# Substitutions in a minibinder against a DUF4443 domain-containing protein

The target is a DUF4443 domain-containing protein from Candidatus Naiadarchaeales.

Target sequence: MKTLSAPSFANFSDYDLVKALLLISSEPLGRNQLMKKLELTEASTRSLMKKLAAAKFVKTTTKGISLNSAGAGFVNKIKGVLSGPVQINYGNFSIAFRIVNAASMVSVGLEQRDSAIRAGAAGCLVLVYRGNRLILPGGEGMENVYIDIFNGVSQNFKLAEGDAVIVAFANAKRHAEIGAWAAAKTLLLAKNI

Starting binder: MDKLLAAVEAYKKFAAKLGPENKEEIIKLMEEFLKEKYGATPEEAKELVEKVVYYAEHFPPFP

Predicted starting complex, target first:
Amino acid sequence: MKTLSAPSFANFSDYDLVKALLLISSEPLGRNQLMKKLELTEASTRSLMKKLAAAKFVKTTTKGISLNSAGAGFVNKIKGVLSGPVQINYGNFSIAFRIVNAASMVSVGLEQRDSAIRAGAAGCLVLVYRGNRLILPGGEGMENVYIDIFNGVSQNFKLAEGDAVIVAFANAKRHAEIGAWAAAKTLLLAKNI
Amino acid sequence: MDKLLAAVEAYKKFAAKLGPENKEEIIKLMEEFLKEKYGATPEEAKELVEKVVYYAEHFPPFP
Repeated sequence: MKTLSAPSFANFSDYDLVKALLLISSEPLGRNQLMKKLELTEASTRSLMKKLAAAKFVKTTTKGISLNSAGAGFVNKIKGVLSGPVQINYGNFSIAFRIVNAASMVSVGLEQRDSAIRAGAAGCLVLVYRGNRLILPGGEGMENVYIDIFNGVSQNFKLAEGDAVIVAFANAKRHAEIGAWAAAKTLLLAKNI
Repeated sequence: MDKLLAAVEAYKKFAAKLGPENKEEIIKLMEEFLKEKYGATPEEAKELVEKVVYYAEHFPPFP
């Protein structure tokens, strides 16, 4: 995870690198396909592709780039512990990730919220699944205030004991996604990803 | 617990009217509203207002 980061002045984010790997895990993609799916400029897409090659996660094929065995291993680790992104019907754009067995790493979600906001989101809420139900840690009673988030998360994820769910929101989908990833990453780093 | 939801709506109304930077005045109006309209005790009103303001400052906007 830490070896795959965007340069500080790049026109793409750390999440764009991960999203690209997830996209090519399904099929080889060329630059134009990646540019459209990532919603980046051509220049940013070329820089992103160079970074993926430098990280030695990808190989060139006649149909575009695909994962090599190291890239596939990285993606499989992520898919083994992370579900999403999923859009939740709350506000303008709300994007959620589920992280397996991460509830113990969450206090009240301020670290995750701060990470999401630093990455460009307007806010972030963290839920945990304990005792056969989704709860807002430290937020007794506030579950009803955020009931649409709780319902959206329950409808979109198969939750298990110990799961954590990041929900970031923003006025733009890209900002909500990037913010949700930044918050999720705080929990993934504790799992050596 | 309708009182907590009422406190959330009071916060949204008063913060929109006064601006969220006017925290002390918003708190005072919320406490008065809960005591007057919902029969909250002073201790109950203070507790509800404190929780709502904390979430307003740190977490997603209320719906």

All structures here, and all verdicts on whether a substitution helps, hurts or leaves binding alone, are computed rather than measured.

Trial 1. L4E puts an acid in the binder's first helix, where Leu4 lies against target Gly141 and Met142. Predicted affinity is essentially unchanged, and the starting sequence remains the working design. Glu4 touches the same residues, while binder Asp2 gains a hydrogen bond to target Asn144 and binder Leu5 also reaches that asparagine. The methylenes of glutamate may be an adequate stand-in for leucine here.

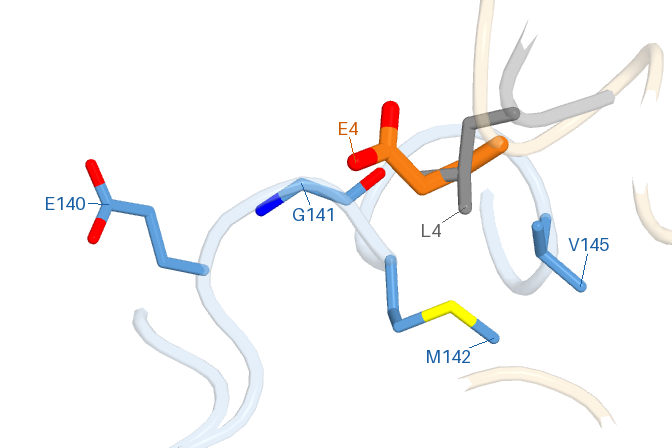
L4E beside target Gly141 and Met142, with the old side chain in gray, the new one in orange and target residues in blue. Each close-up shows one of several predicted models, with close polar atoms joined by dashes; the text counts only contacts that most of the models share.

Trial 2. P61Y alters the binder's C-terminal loop, where the backbone of Pro61 hydrogen-bonds to target Tyr90. The variant ranks worse and is dropped. Tyr61 lies against target Met142, Val145 and Tyr146 instead, and binder Phe62 moves from Met142 toward target Tyr90 and Gly91. Binder Pro60 loses its contact with target Leu125 and its backbone hydrogen bond to Tyr146. The proline probably maintains a loop shape that tyrosine disturbs.

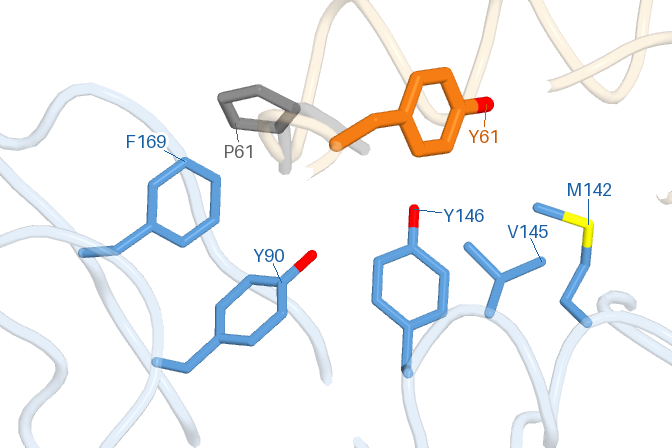
P61Y with target Tyr90, Met142, Val145 and Tyr146.

Trial 3. L4F places an aromatic ring where binder Leu4 meets target Gly141 and Met142. It is predicted to strengthen binding and becomes the working design. Phe4 keeps the same partners, and its flat face plausibly covers the glycine backbone and methionine better. The Asp2 and Leu5 contacts with target Asn144 appear again, but they also came with L4E, so they hardly explain the gain. Farther away, binder His58 gains a hydrogen bond to target Arg113, while binder Pro60 loses its hold on target Leu125, Tyr146 and Phe169.

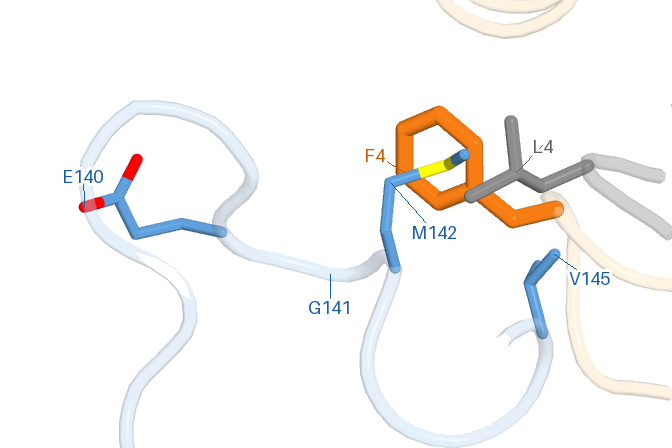
L4F with target Glu140, Gly141, Met142 and Val145.

Trial 4. D2Q lengthens and neutralizes Asp2, which sits just ahead of the binder's first helix and hydrogen-bonds to target Asn144. Predicted affinity falls sharply, so Asp2 stays. The variant cannot be placed reliably on the target, leaving no contacts to interpret. Aspartate often caps the start of a helix, and glutamine may fail both at that job and at meeting Asn144.

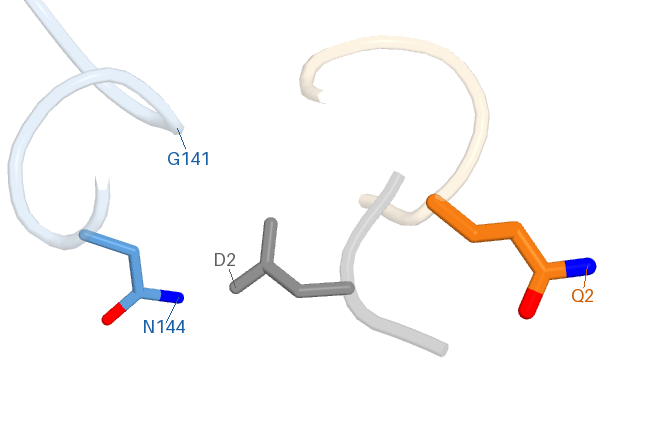
D2Q near target Gly141 and Asn144.

Trial 5. Y55H shrinks a ring in the binder's third helix. Tyr55 contacts target Leu136, Gly139, Met142 and Tyr146, and hydrogen-bonds to the Gly139 backbone. This variant is predicted to bind worse and is set aside. His55 retains only Leu136 and Met142, and binder Lys51 also comes away from Met142. Histidine seems too short to span the hydrophobic patch and reach the backbone of the target's loop as tyrosine does.

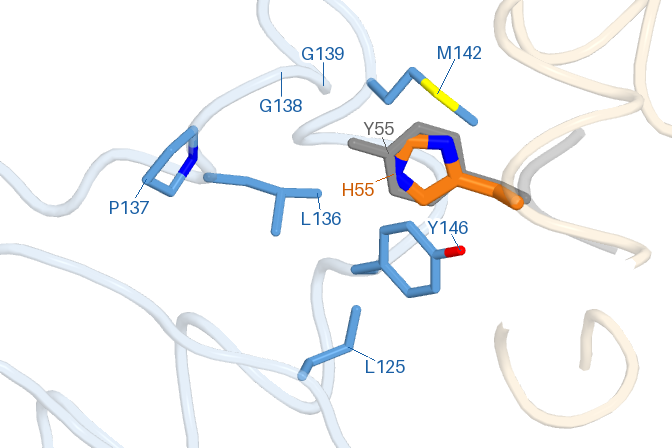
Y55H among target Leu136, Gly139, Met142 and Tyr146.

Trial 6. P60A removes a proline ring from the binder's C-terminal loop, at a position that now only grazes target Ala122, Gly123 and Phe169. Predicted affinity rises, and the working design becomes L4F/P60A. Ala60 settles against target Leu125, Tyr146 and Phe169, and the backbone hydrogen bond to Tyr146 returns. Binder Phe59 forms a main-chain hydrogen bond with the target's strand at Cys124. Binder Lys51 and Phe62 pick up target Gly139 and Met142 respectively, although binder Pro63 leaves Val145 and Tyr146. A small residue with a freer backbone probably lets the loop seat more closely.

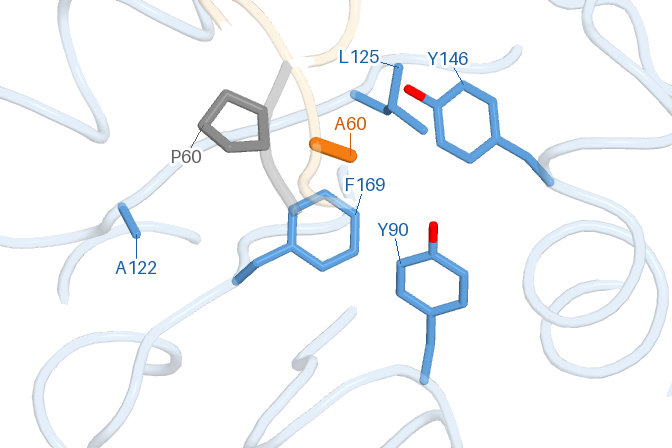
P60A with target Ala122, Leu125, Tyr146 and Phe169.

Trial 7. L5F introduces a ring in the first helix, where binder Leu5 rests against target Asn144 and Val145. The substitution is expected to reduce affinity greatly and is not kept. No dependable bound arrangement emerges. One possibility is that the rigid ring fits poorly against this stretch of target helix, however well phenylalanine serves at the neighboring position.

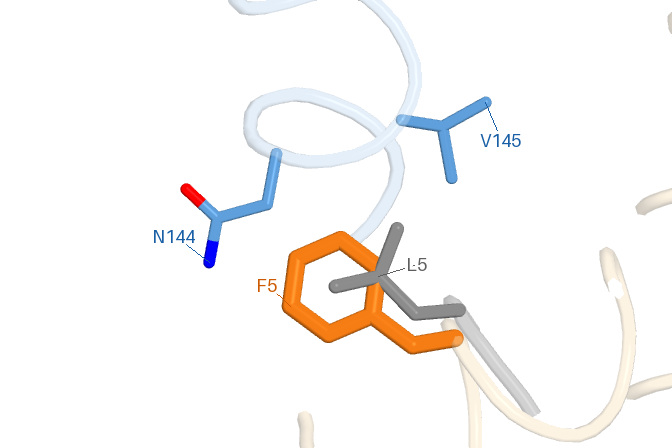
L5F superimposed on the earlier design's pose, beside target Asn144 and Val145.

Trial 8. M1F changes the binder's first residue, which has no persistent contact with the target. It ranks about level with the working design, and Met1 is retained. Phe1 finds no lasting partner either, so the added hydrophobic surface presumably has nothing to act on.

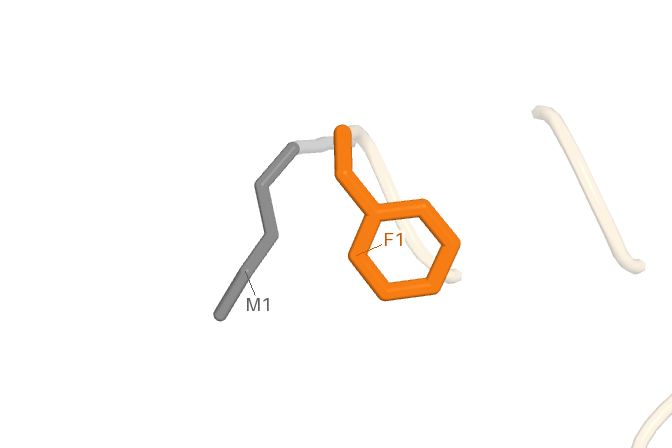
M1F, with no target residue near enough to be drawn.

Trial 9. A60L enlarges binder Ala60, which contacts target Leu125, Tyr146 and Phe169 and makes a backbone hydrogen bond to Tyr146. The variant ranks far worse and is discarded. Leu60 keeps Leu125, Tyr146 and the hydrogen bond, and reaches target Tyr90, Gly123 and Cys124, but loses Phe169. Binder His58 gains target Leu110, while binder Lys51 and Pro63 lose target Gly139 and Gly91 respectively. The wider reach of leucine may reflect crowding rather than a better fit.

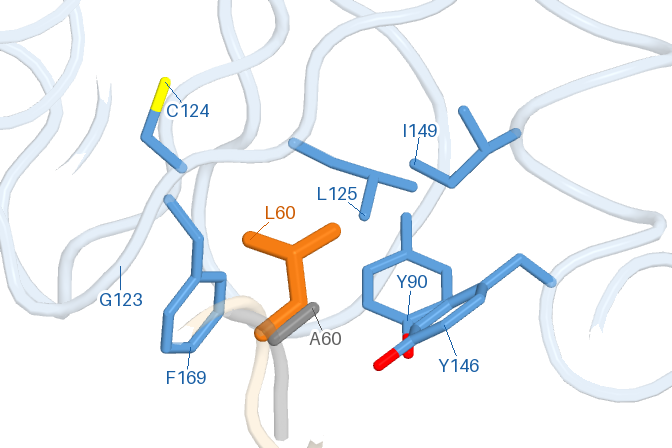
A60L among target Tyr90, Gly123, Cys124, Leu125, Tyr146 and Phe169.

Trial 10. K51H acts on the third helix, where binder Lys51 runs along target Gly139 and Met142 and hydrogen-bonds to the backbone of Glu140. It is predicted to weaken binding substantially, and the lysine stays. His51 touches only Met142. Lysine's long, flexible chain can lie across a nonpolar surface and still deliver a donor to the target's loop, which the shorter imidazole apparently cannot.

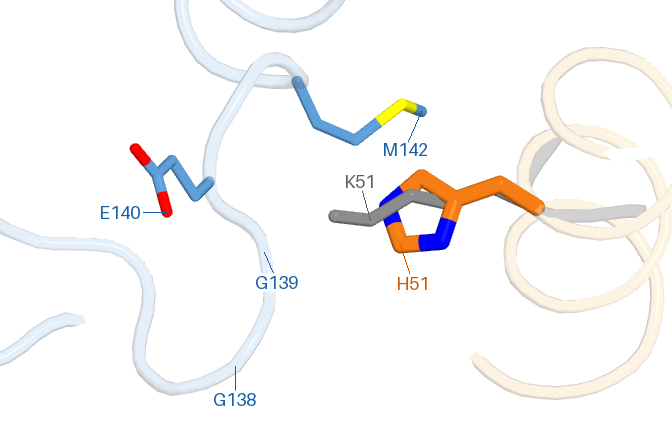
K51H beside target Gly139, Glu140 and Met142.

Trial 11. V52S puts a small polar side chain in place of Val52, a third-helix residue touching target Met142. A large fall in predicted affinity follows, and the substitution is rejected. The model gives no trustworthy placement for this binder. Serine would offer the methionine less hydrophobic cover and might also loosen the binder's own packing, but the two explanations cannot be separated here.

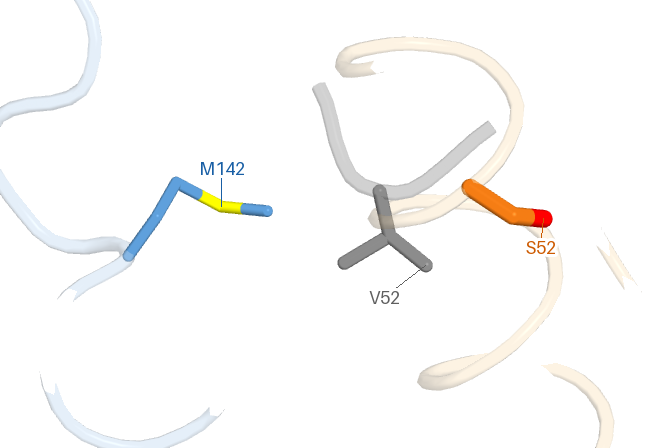
V52S next to target Met142.

Trial 12. A60Q brings a long polar side chain to the spot where binder Ala60 meets target Leu125, Tyr146 and Phe169. The variant is predicted to bind much worse and is not carried forward. Its position on the target is uncertain. Glutamine would add bulk, as leucine did, and would also put an amide in largely nonpolar surroundings.

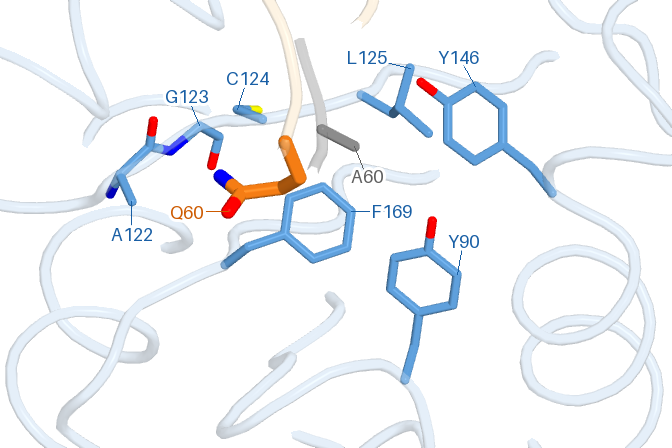
A60Q superimposed on the earlier design's pose, with target Leu125, Tyr146 and Phe169.

Trial 13. A60V is a more modest enlargement of the same binder alanine, again facing target Leu125, Tyr146 and Phe169. Predicted affinity falls steeply, leaving Ala60 in place. Val60 keeps those neighbors and adds target Cys124, but the backbone hydrogen bond to Tyr146 disappears, as does one from binder Tyr55 to the target's Gly138 backbone. With proline, leucine, glutamine and valine all behind alanine, this site seems to have room for little more than a methyl group.

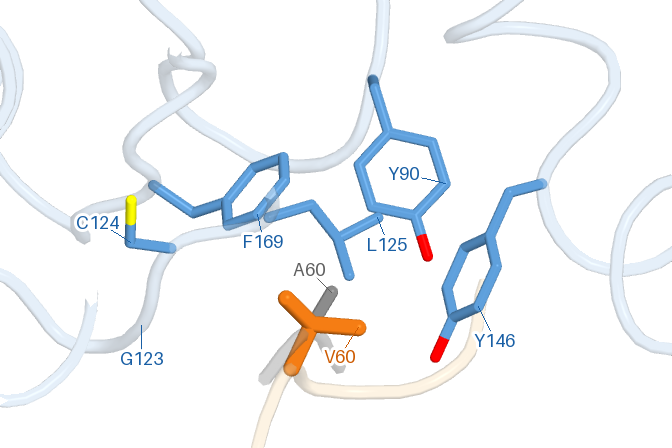
A60V with target Cys124, Leu125, Tyr146 and Phe169.

Trial 14. F62L trades an aromatic for an aliphatic side chain in the C-terminal loop, where binder Phe62 contacts target Met142, Val145 and Tyr146. The change is expected to enhance affinity, making L4F/P60A/F62L the working design. Leu62 itself only brushes target Tyr90, Val145 and Tyr146. However, binder Pro61 now rests against Tyr90, and binder Pro63 regains Val145 while leaving target Gly91. Leucine's own contacts do not explain the gain; removing the ring may let the flanking prolines sit better.

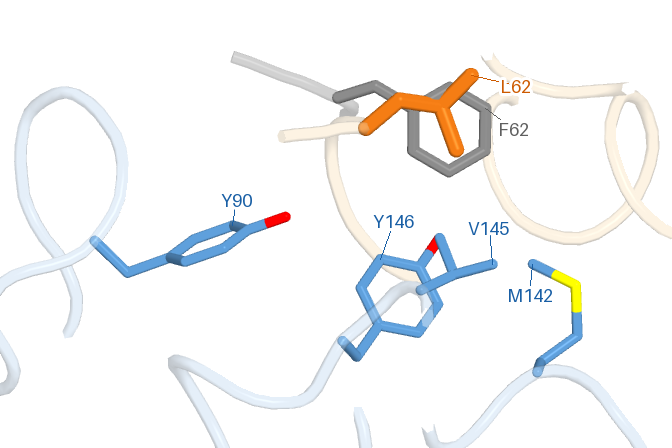
F62L with target Tyr90, Met142, Val145 and Tyr146.

Trial 15. P61H replaces binder Pro61, which now contacts target Tyr90 and Phe169 and keeps its backbone hydrogen bond to Tyr90. This ranks far worse than the working design and is dropped. No well-defined complex is predicted. Taken with P61Y, the result suggests that the loop relies on proline's constrained backbone and compact ring, which neither aromatic residue supplies.

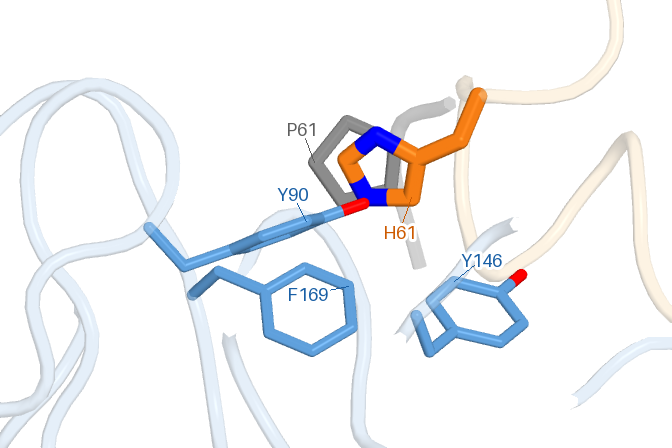
P61H near target Tyr90, Tyr146 and Phe169.

Trial 16. A56V adds a branched side chain to the third helix, where binder Ala56 makes only glancing contact with target Tyr146. It is predicted to weaken binding greatly, so the alanine remains. Val56 forms no consistent contact with the target. Meanwhile binder Lys51 loses target Gly139, Tyr55 loses its hydrogen bond to the target's Gly138 backbone, and Pro61 no longer rests on target Tyr90. These scattered losses suggest that valine, bulkier and less suited to a helix, shifts the binder's own structure.

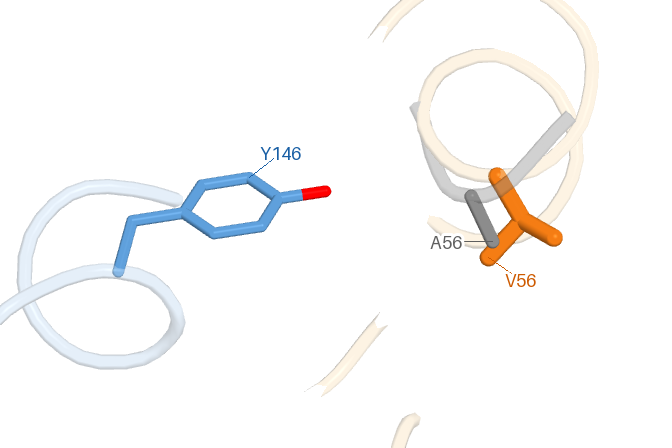
A56V beside target Tyr146.

Trial 17. L5Y places a phenol ring in the first helix, where binder Leu5 currently touches target Val145. Predicted affinity falls a long way, and the variant is set aside. Tyr5 contacts target Asn144 and Val145 and hydrogen-bonds to the Asn144 backbone, while binder Pro63 loses target Tyr90. The local contacts look favorable and do not account for the result. Since phenylalanine also fared badly, an aromatic ring is probably the wrong shape for this position.

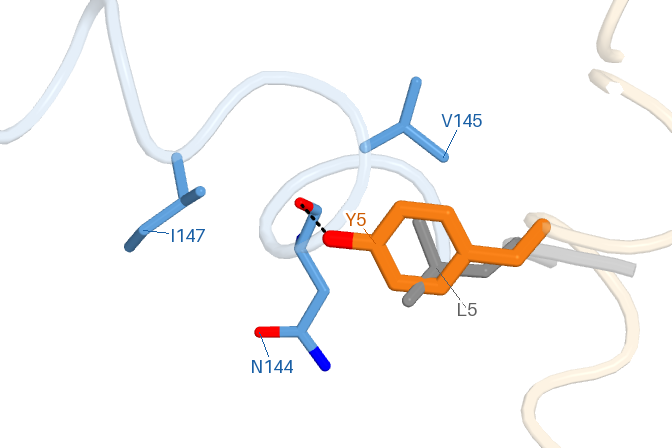
L5Y with target Asn144, Val145 and Ile147.

Trial 18. F4K substitutes a flexible, positively charged side chain for binder Phe4, which covers target Gly141 and Met142. The variant is predicted to bind far worse and is not adopted. It has no reliable docked position. Losing the ring probably costs useful packing, but glutamate matched leucine here earlier, so charge as such cannot be the whole story. A positive charge may be particularly unwelcome near the N-terminal end of the binder's helix.

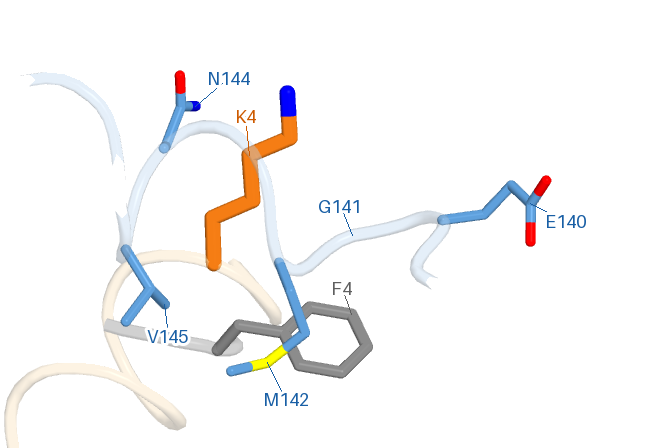
F4K superimposed on the earlier design's pose, near target Glu140, Gly141 and Met142.

The best design overall is L4F/P60A/F62L. It ranks far better than the starting binder, and its interface is predicted with confidence.

Final sequence: MDKFLAAVEAYKKFAAKLGPENKEEIIKLMEEFLKEKYGATPEEAKELVEKVVYYAEHFAPLP

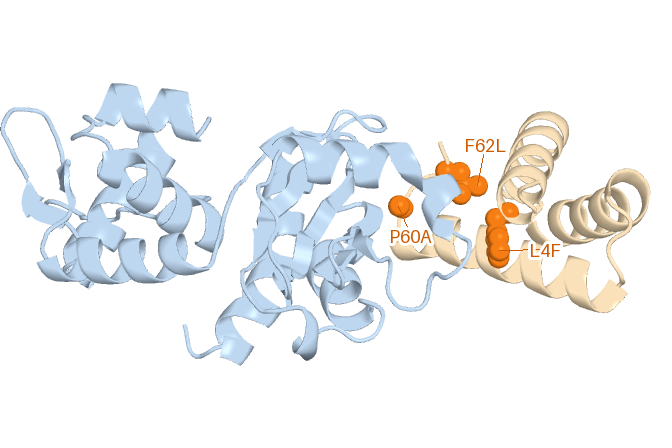
The whole final complex, with the target in pale blue, the binder in pale orange and side chains that differ from the start as orange spheres.

The predictions favor a binder that covers the hydrophobic surface around target Met142, Val145 and Tyr146 and makes hydrogen bonds to the neighboring backbone. In the binder's first helix, that means phenylalanine at position 4 over target Gly141 and Met142, and leucine at position 5 against Val145, with Asp2 just upstream bonding to target Asn144. In the third helix, Lys51 and Tyr55 have the reach to combine nonpolar contact with hydrogen bonds to the target's Gly138–Glu140 loop, while position 52 does better with hydrophobic valine and position 56 with small alanine. Binder Val8, His58, Phe59 and Pro63 also contribute modelled contacts, but none was varied.

In the binder's C-terminal loop, fit appears to matter more than size. The predictions favor alanine at position 60 against target Leu125, Tyr146 and Phe169, proline at 61 against target Tyr90, and leucine over phenylalanine at 62. They argue against enlarging positions 56 or 60, putting aromatic rings at 5 or 61, shortening 51 or 55 to histidine, and placing glutamine at 2, lysine at 4 or serine at 52.